# Antibody Edits Against Ribosomal Protein bL21

The target is large ribosomal subunit protein bL21 from *Thermosipho africanus*.

Target sequence: MYAIVESGGKQFRVEPGKVFFTERVVGKGEGEEVKLDKVLMVKTDDGKVLVGKPYLENVEIKGTIVEHGRARKVIVGKFRPRKNYRRIKGHRQWYTAIKVEEIQVK

Starting antibody Fv, numbered sequentially along each chain: VH: QVELVQSGAEVKKPGESLKISCKGSGYIFTLPHWGWVRQAPGKGLEWMGIIDLNDGDTRYSPSFQGQVTISADKSISTAYLQWSSLKASDTAMYYCATAFKYHITLRYWGQGTLVTVSS VL: DIALTQPASVSGSPGQSITISCTGTSSDFGDDGDLSWYQQHPGKAPKLMIYIVSLRAWGVSNRFSGSKSGNTASLTISGLQAEDEADYYCSSDDGDLFTTVFGGGTKLTVL

Predicted starting complex, target first:
Amino acid sequence: MYAIVESGGKQFRVEPGKVFFTERVVGKGEGEEVKLDKVLMVKTDDGKVLVGKPYLENVEIKGTIVEHGRARKVIVGKFRPRKNYRRIKGHRQWYTAIKVEEIQVK
Amino acid sequence: QVELVQSGAEVKKPGESLKISCKGSGYIFTLPHWGWVRQAPGKGLEWMGIIDLNDGDTRYSPSFQGQVTISADKSISTAYLQWSSLKASDTAMYYCATAFKYHITLRYWGQGTLVTVSS
Amino acid sequence: DIALTQPASVSGSPGQSITISCTGTSSDFGDDGDLSWYQQHPGKAPKLMIYIVSLRAWGVSNRFSGSKSGNTASLTISGLQAEDEADYYCSSDDGDLFTTVFGGGTKLTVL
Repeated sequence: MYAIVESGGKQFRVEPGKVFFTERVVGKGEGEEVKLDKVLMVKTDDGKVLVGKPYLENVEIKGTIVEHGRARKVIVGKFRPRKNYRRIKGHRQWYTAIKVEEIQVK
Repeated sequence: QVELVQSGAEVKKPGESLKISCKGSGYIFTLPHWGWVRQAPGKGLEWMGIIDLNDGDTRYSPSFQGQVTISADKSISTAYLQWSSLKASDTAMYYCATAFKYHITLRYWGQGTLVTVSS
Repeated sequence: DIALTQPASVSGSPGQSITISCTGTSSDFGDDGDLSWYQQHPGKAPKLMIYIVSLRAWGVSNRFSGSKSGNTASLTISGLQAEDEADYYCSSDDGDLFTTVFGGGTKLTVL
């Protein structure tokens, strides 16, 4: 079973027991529950596909915040990244890592 | 949640080889950075190195480069620390720990593996 | 390489606030804010307390706070309790995505 959710203007595939990384969730700390309410699609274990217009209202997805942070710079295409780490210091996006606890179709 | 279980304590003689393991469970696929940390008896923490389980990219502290081998088997969510020839000075507690995709800050720690090397 | 210097020991009485310092020796210390603090009780694995200078890990009391000014990071424990007696380590990267160092550790004694 998995769902496609919208979070921070982006789409994510989410599955129970797995973690995904989205834009920062303000006002909640690690261990607090979040509700994913912009559910675009769910594929059930029996293969049934539910598609929202744009969102499914009969689906409840709960997650737990496991980390807030800033992403490290990504050095794309370099085979010797250590040489240039200081010169590649740039903007680091804030993120929140969320563990998906359950997907309930009601 | 995430759990790291390390292999059991080892008693060895100088010159012997050794390979210890750290197996993960839980949402471990989002924690690709696996580090090893040494703590000699009564001493502080020493960072030894780290491996990315996805591609095998490995970094060592200068103090441990060429002294140990860090490896992994992604298919069983397991990282390894290996010596080809143990010394008495290798007697220590060895911890494994993991970090999320975008970090090397060690968040989840194993219970430690005590390695004793003596005549 | 960066080196992190911590005092060998700090002590306080129950209910007091104490601060543990961590001073870097390189201009790269704390540049991208990846400074962390770990607590270790005797015979136990280290526990992540604070990361990115000031973010508390899950389950860490708000009595623990982190800050940084210049090349010196600080861990502050308010309302000191007996269970806070432990070794505390700071850790930072050295400007490499995959390398890090630990400070020498600070033994906190609660009198």

Every structure and outcome here reflects a computed view of the interface, not a laboratory measurement.

## Heavy-chain CDR3 and the surrounding loops

Does heavy-chain R107P with light-chain I52R reduce affinity for the target?

Result: Yes, predicted affinity falls sharply, and the start remains the running best. Heavy-chain Arg107 originally forms salt bridges with target Glu30 and Glu67, while light-chain Ile52 rests on target Gly69. The edited antibody cannot be placed reliably. Losing those charge pairs is a plausible cause, though either edit could be responsible.

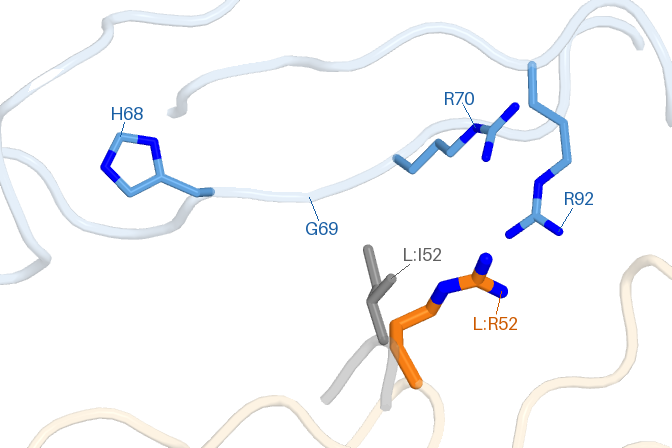
Light-chain I52R, old side chain gray and new orange, with target His68, Gly69 and Arg70 in blue. Here and below, any dashes link polar atoms that lie close in one sampled model; the text counts only contacts that most of the models share.

Heavy-chain R59M/Y102D: keep or toss, binding-wise?

Result: Either, as predicted binding is about the same; we stay with the start. Met59 removes a positive charge near target Arg82. Asp102 trades tyrosine's packing against target Phe21, Ala71 and Tyr95 for a backbone hydrogen bond to Tyr95. The antibody shifts and sheds some light-chain contacts, so gains and losses may cancel.

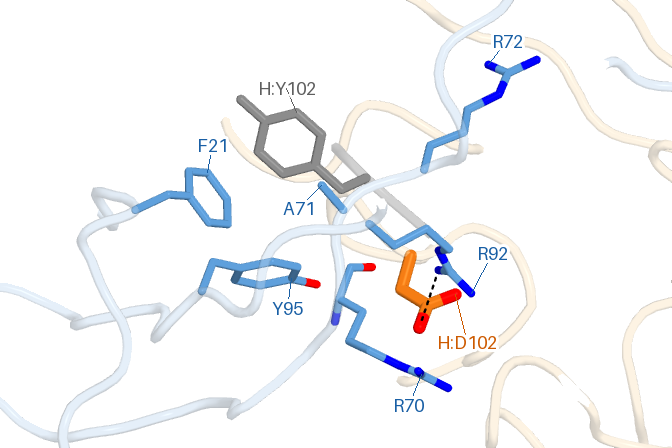
Heavy-chain Y102D with target Phe21, Ala71 and Tyr95.

What is the net effect on binding of light-chain R56N/G95Y?

Result: Essentially none is predicted, so neither edit is kept. Light-chain position 56 grazes target Glu30 either way. Tyr95 leans on target Arg92, where glycine had no lasting contact, and heavy-chain Asp52 gains a salt bridge to target Lys78. Extra contacts do not guarantee a better design.

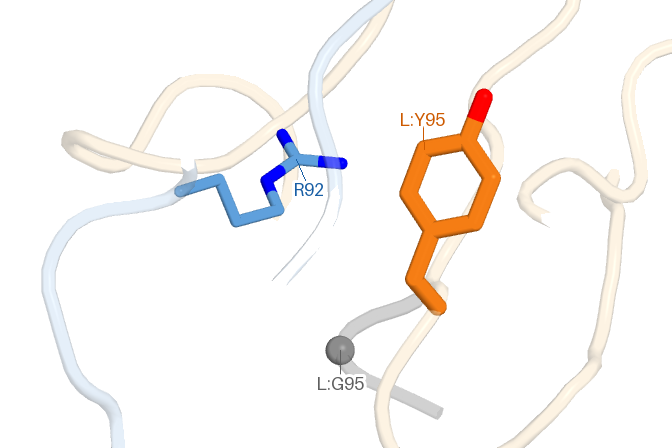
Light-chain G95Y beside target Arg92, with the old binder laid onto the new pose.

Should a design with heavy-chain H103Y and light-chain F98I bind worse than the running best?

Result: Yes, it is expected to bind worse, and we drop it. Beforehand, heavy-chain His103 lies against target Tyr95 and light-chain Phe98 brushes target Tyr85; afterward, no dependable arrangement emerges. The larger tyrosine may crowd its site, but the edits are not tested separately.

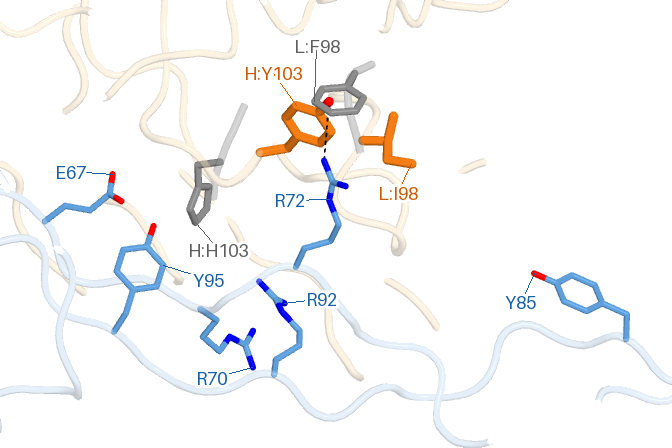
Heavy-chain H103Y and light-chain F98I with target Glu67, Tyr85 and Tyr95.

## Around the target's arginines and lysines

Does light-chain G95I reduce affinity?

Result: No, modelled affinity seems steady, and the running best stands. Unlike glycine, the isoleucine packs against target Arg72 and makes a backbone hydrogen bond to it. Light-chain Asp32 meanwhile loses its backbone hydrogen bond to target Arg92, perhaps offsetting the gain.

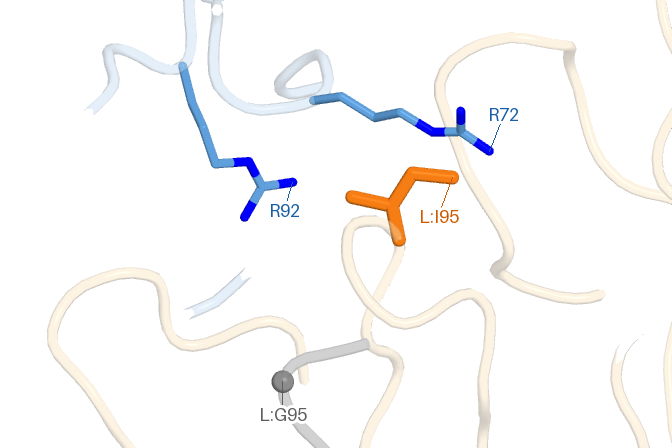
Light-chain G95I with target Arg72 and Arg92, the old binder overlaid on the new pose.

Heavy-chain R59Q with light-chain D31T: keep or toss?

Result: Either; predicted binding hardly changes, so we leave both behind. Glutamine removes the like charge near target Arg82, and threonine gains a backbone hydrogen bond to target Arg70 that aspartate lacked. As with methionine at heavy-chain 59, relieving the apparent repulsion seems to matter little.

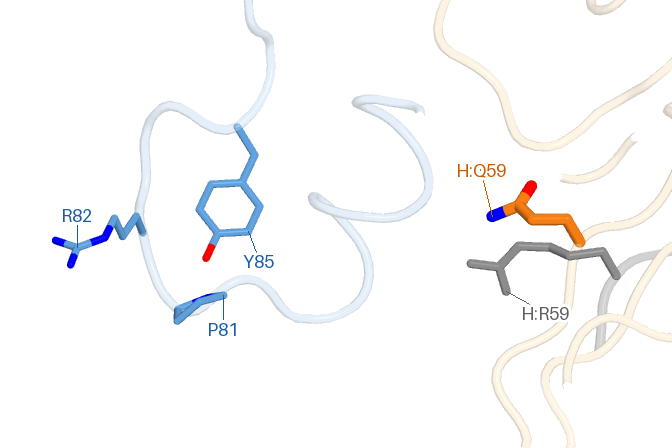
Heavy-chain R59Q with target Pro81, Arg82 and Tyr85.

What is the net effect of giving the running best heavy-chain F29E/H103S?

Result: A net gain in predicted binding, and this becomes the running best. Heavy-chain Phe29 had no stable partner, whereas Glu29 forms a salt bridge with target Lys18. Serine gives up histidine's packing, only skimming target Glu67 and Tyr95, and heavy-chain Arg107 loses its salt bridge to Glu67. The new charge pair, the smaller side chain or both could explain the gain.

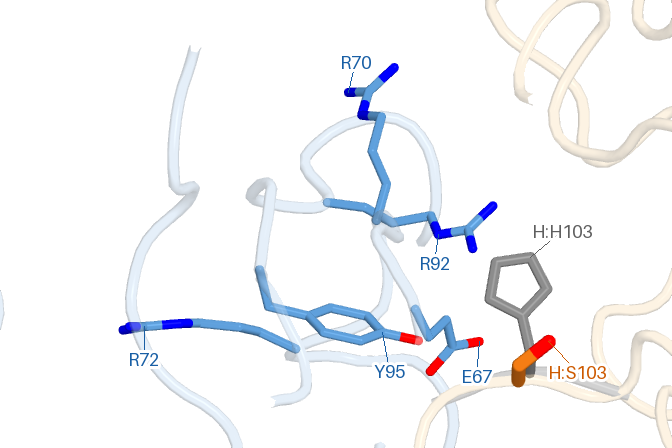
Heavy-chain H103S with target Glu67, Arg70 and Tyr95.

Should the light-chain D28E/I52L design bind worse than this running best?

Result: No, it is predicted to bind about as well, and is not adopted. Light-chain Glu28 just reaches target Lys89, which the shorter aspartate was no longer engaging. Leucine, like isoleucine, covers target Gly69 and Trp94. The pose moves and heavy-chain Glu29 loses its salt bridge, suggesting that this pairing is not indispensable.

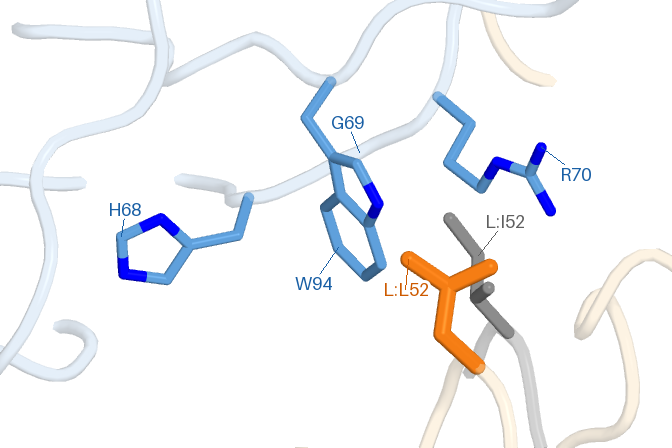
Light-chain I52L with target His68, Gly69 and Trp94.

Does heavy-chain H33V/R59E reduce affinity?

Result: Yes, computed affinity decreases, so both edits go. Valine loses histidine's faint touch on target Ile75. Heavy-chain Arg59 was only grazing target Lys78, while Glu59 pairs with target Arg80 and packs against Lys83. The antibody shifts, and heavy-chain Tyr27 leaves target Lys99 for Lys18. These seemingly reasonable contacts do not explain the loss.

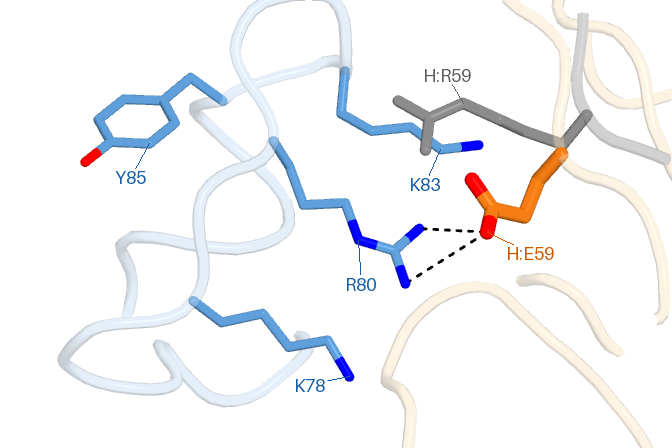
Heavy-chain R59E with target Lys78, Arg80 and Lys83.

## The target's strands and the light-chain loops

Heavy-chain T30V: keep or toss?

Result: Keep; predicted binding improves, giving a new running best. Both side chains sit against target Val19 and Phe21. Valine has nearly threonine's shape but replaces its hydroxyl with a methyl, which probably suits this nonpolar patch better. The gain comes even though heavy-chain Tyr102 loses contact with target Ala71.

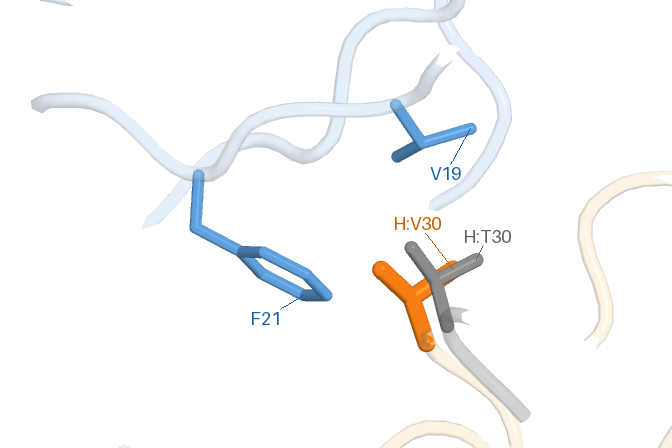
Heavy-chain T30V with target Val19 and Phe21.

On balance, what does heavy-chain H33D/R107V do to binding?

Result: A large net loss is predicted, and we discard the design. Heavy-chain His33 had no consistent contact here, but Arg107 paired with target Glu30 and lay against Glu67. The new complex is too uncertain to interpret. Suspicion falls on losing arginine, although the added aspartate may also hurt.

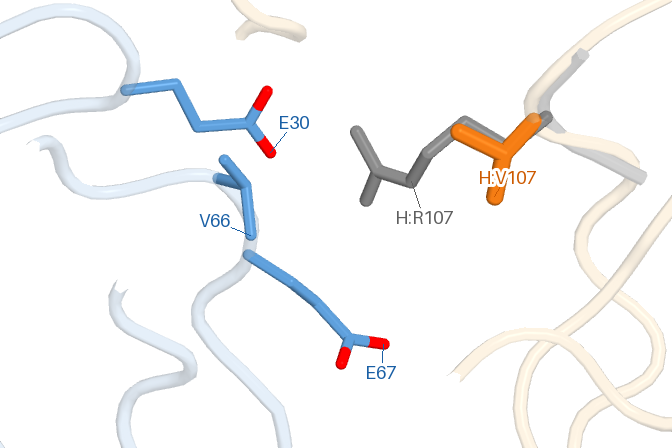
Heavy-chain R107V laid onto the earlier pose, with target Glu30, Val66 and Glu67.

Should we expect light-chain A57P/G95T to bind worse than the running best?

Result: No, about the same in the prediction, and neither edit carries forward. Proline brushes target Glu30 just as alanine does, and threonine adds only glancing contact with target Ile75 and Arg92. Such marginal contacts probably contribute little.

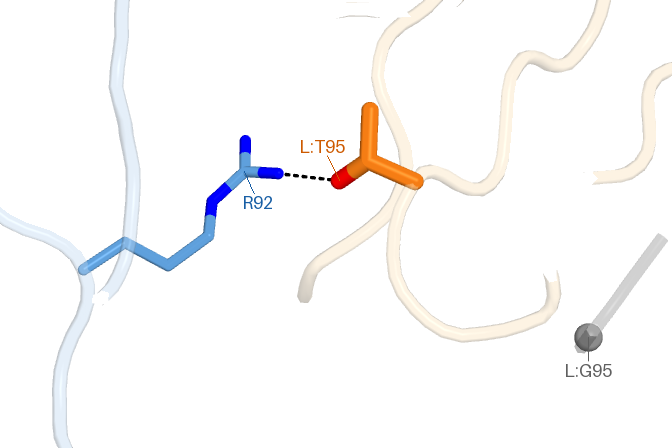
Light-chain G95T near target Arg92, with the old binder placed on the new pose.

Does light-chain D94E reduce affinity?

Result: No, predicted affinity holds, and the running best is unchanged. Neither aspartate nor glutamate keeps hold of the target, so lengthening the side chain while preserving its charge presumably changes little.

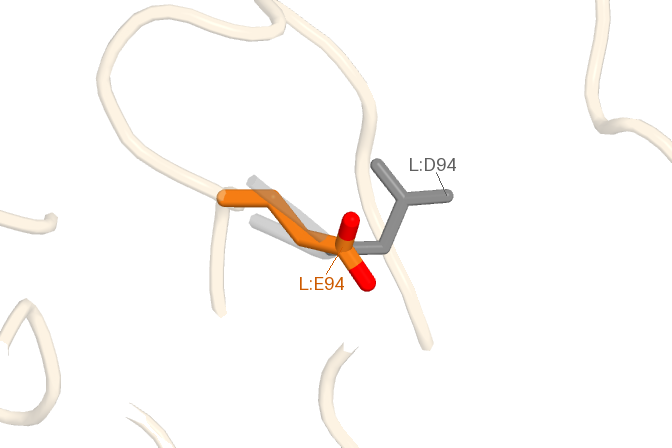
Light-chain D94E, with no target residue close enough to draw.

Heavy-chain Y27L/R107G: keep or toss?

Result: Toss; modelled binding worsens greatly. The edits remove an aromatic ring from target Val19 and Lys99 and the arginine from target Glu30 and Glu67, and no trustworthy pose results. Glycine replaces neither arginine's charge nor its reach, though leucine may share the blame.

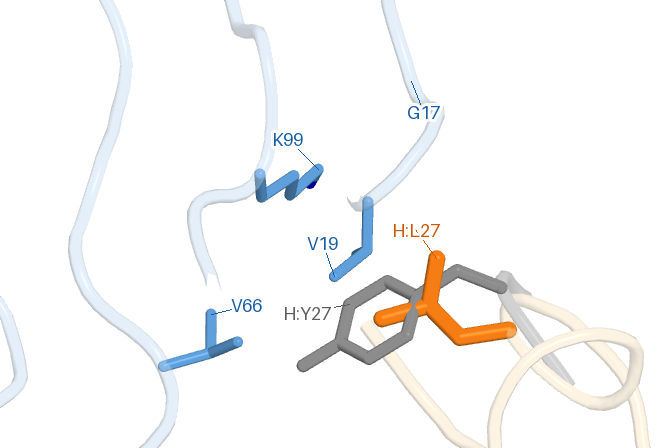
Heavy-chain Y27L laid onto the earlier pose, with target Val19, Val66 and Lys99.

What is the net effect of heavy-chain R107D alone?

Result: A large loss in predicted binding, so arginine stays. The antibody again has no convincing placement, and now a single edit is responsible. Aspartate would bring a negative charge toward target Glu30 and Glu67. Since the proline, valine and glycine designs also fare very badly, the likely common cause is losing arginine's long, positive side chain.

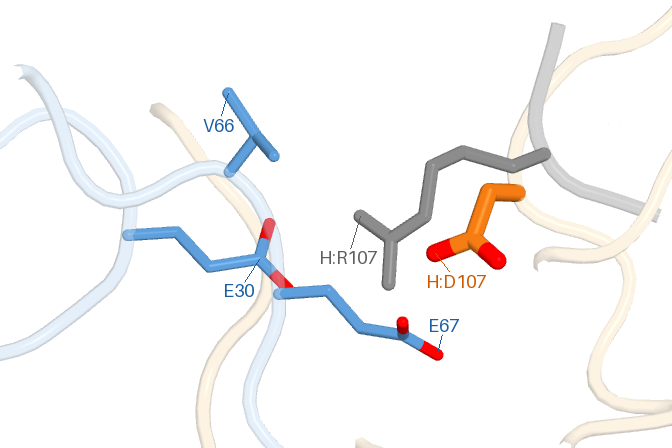
Heavy-chain R107D with target Glu30, Val66 and Glu67.

## Heavy-chain CDR2 and light-chain CDR3

Should heavy-chain D55K with light-chain F98E bind worse than the running best?

Result: No, expected binding is similar, and we retain the running best. The pose shifts, but neither position holds on to the target before or after, which may be why such drastic changes in chemistry are tolerated.

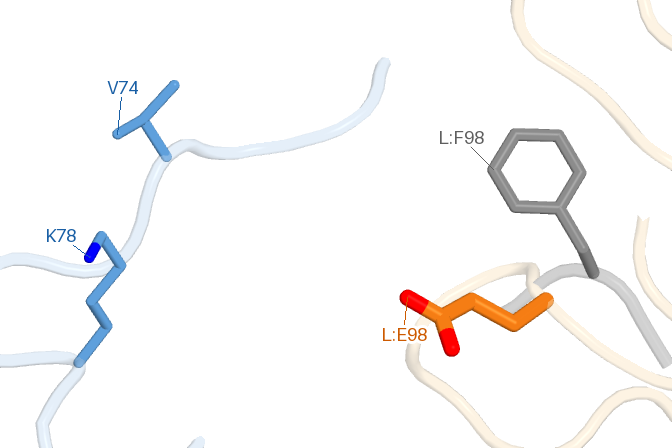
Light-chain F98E with target Val74 and Lys78.

Does heavy-chain D57Y with light-chain G95I reduce affinity?

Result: No, predicted affinity increases, and both edits are kept. Neither original residue had a lasting contact. Heavy-chain Tyr57 now lies against target Lys78 and Phe79, whose hydrocarbon stem and ring offer suitable surfaces for an aromatic side chain. Light-chain Ile95 merely grazes target Arg92, and heavy-chain Tyr102 regains target Ala71. G95I alone made no clear difference, so tyrosine is the likelier contributor, although that test used the starting design.

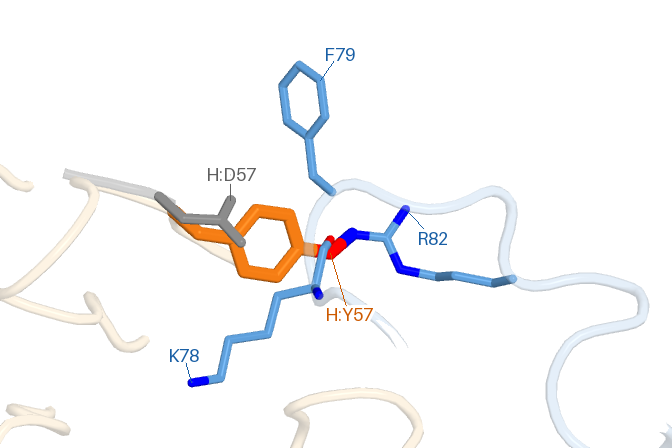
Heavy-chain D57Y with target Lys78, Phe79 and Arg82.

## The whole interface

The best design carries heavy-chain F29E/T30V/D57Y/H103S and light-chain G95I. Its interface is confidently modelled, and it is predicted to bind far better than the start.

Final sequence: VH: QVELVQSGAEVKKPGESLKISCKGSGYIEVLPHWGWVRQAPGKGLEWMGIIDLNDGYTRYSPSFQGQVTISADKSISTAYLQWSSLKASDTAMYYCATAFKYSITLRYWGQGTLVTVSS VL: DIALTQPASVSGSPGQSITISCTGTSSDFGDDGDLSWYQQHPGKAPKLMIYIVSLRAWGVSNRFSGSKSGNTASLTISGLQAEDEADYYCSSDDIDLFTTVFGGGTKLTVL

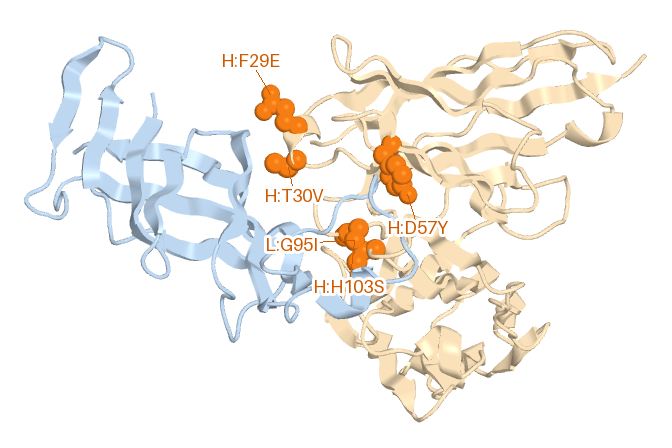
The final complex, target pale blue and binder pale orange, with side chains that differ from the start as orange spheres.

So what does this target want? Most clearly, the predictions favor arginine at heavy-chain 107, facing target Glu30 and Glu67. They also favor nonpolar cover for target Val19 and Phe21, where heavy-chain Val30 outperforms threonine. Heavy-chain Tyr27, Phe100 and Tyr102 add aromatic packing there, although one design tolerates losing Tyr102.

On evidence from paired edits, the predictions favor an aromatic heavy-chain 57 against target Lys78 and Phe79, and an acidic heavy-chain 29 near target Lys18 together with a small heavy-chain 103. In the final model, light-chain Asp32, Asp34 and Asp96 pair with target arginines, light-chain Tyr51 and Trp58 hold target Glu30, and aliphatic light-chain Ile52 and Leu55 cover target Trp94, though none is tested alone.

The predictions argue against replacing heavy-chain Arg107 and, less certainly, against enlarging heavy-chain 103 or combining heavy-chain H33V/R59E. They offer little reward for merely adding glancing contacts at the edge of the interface.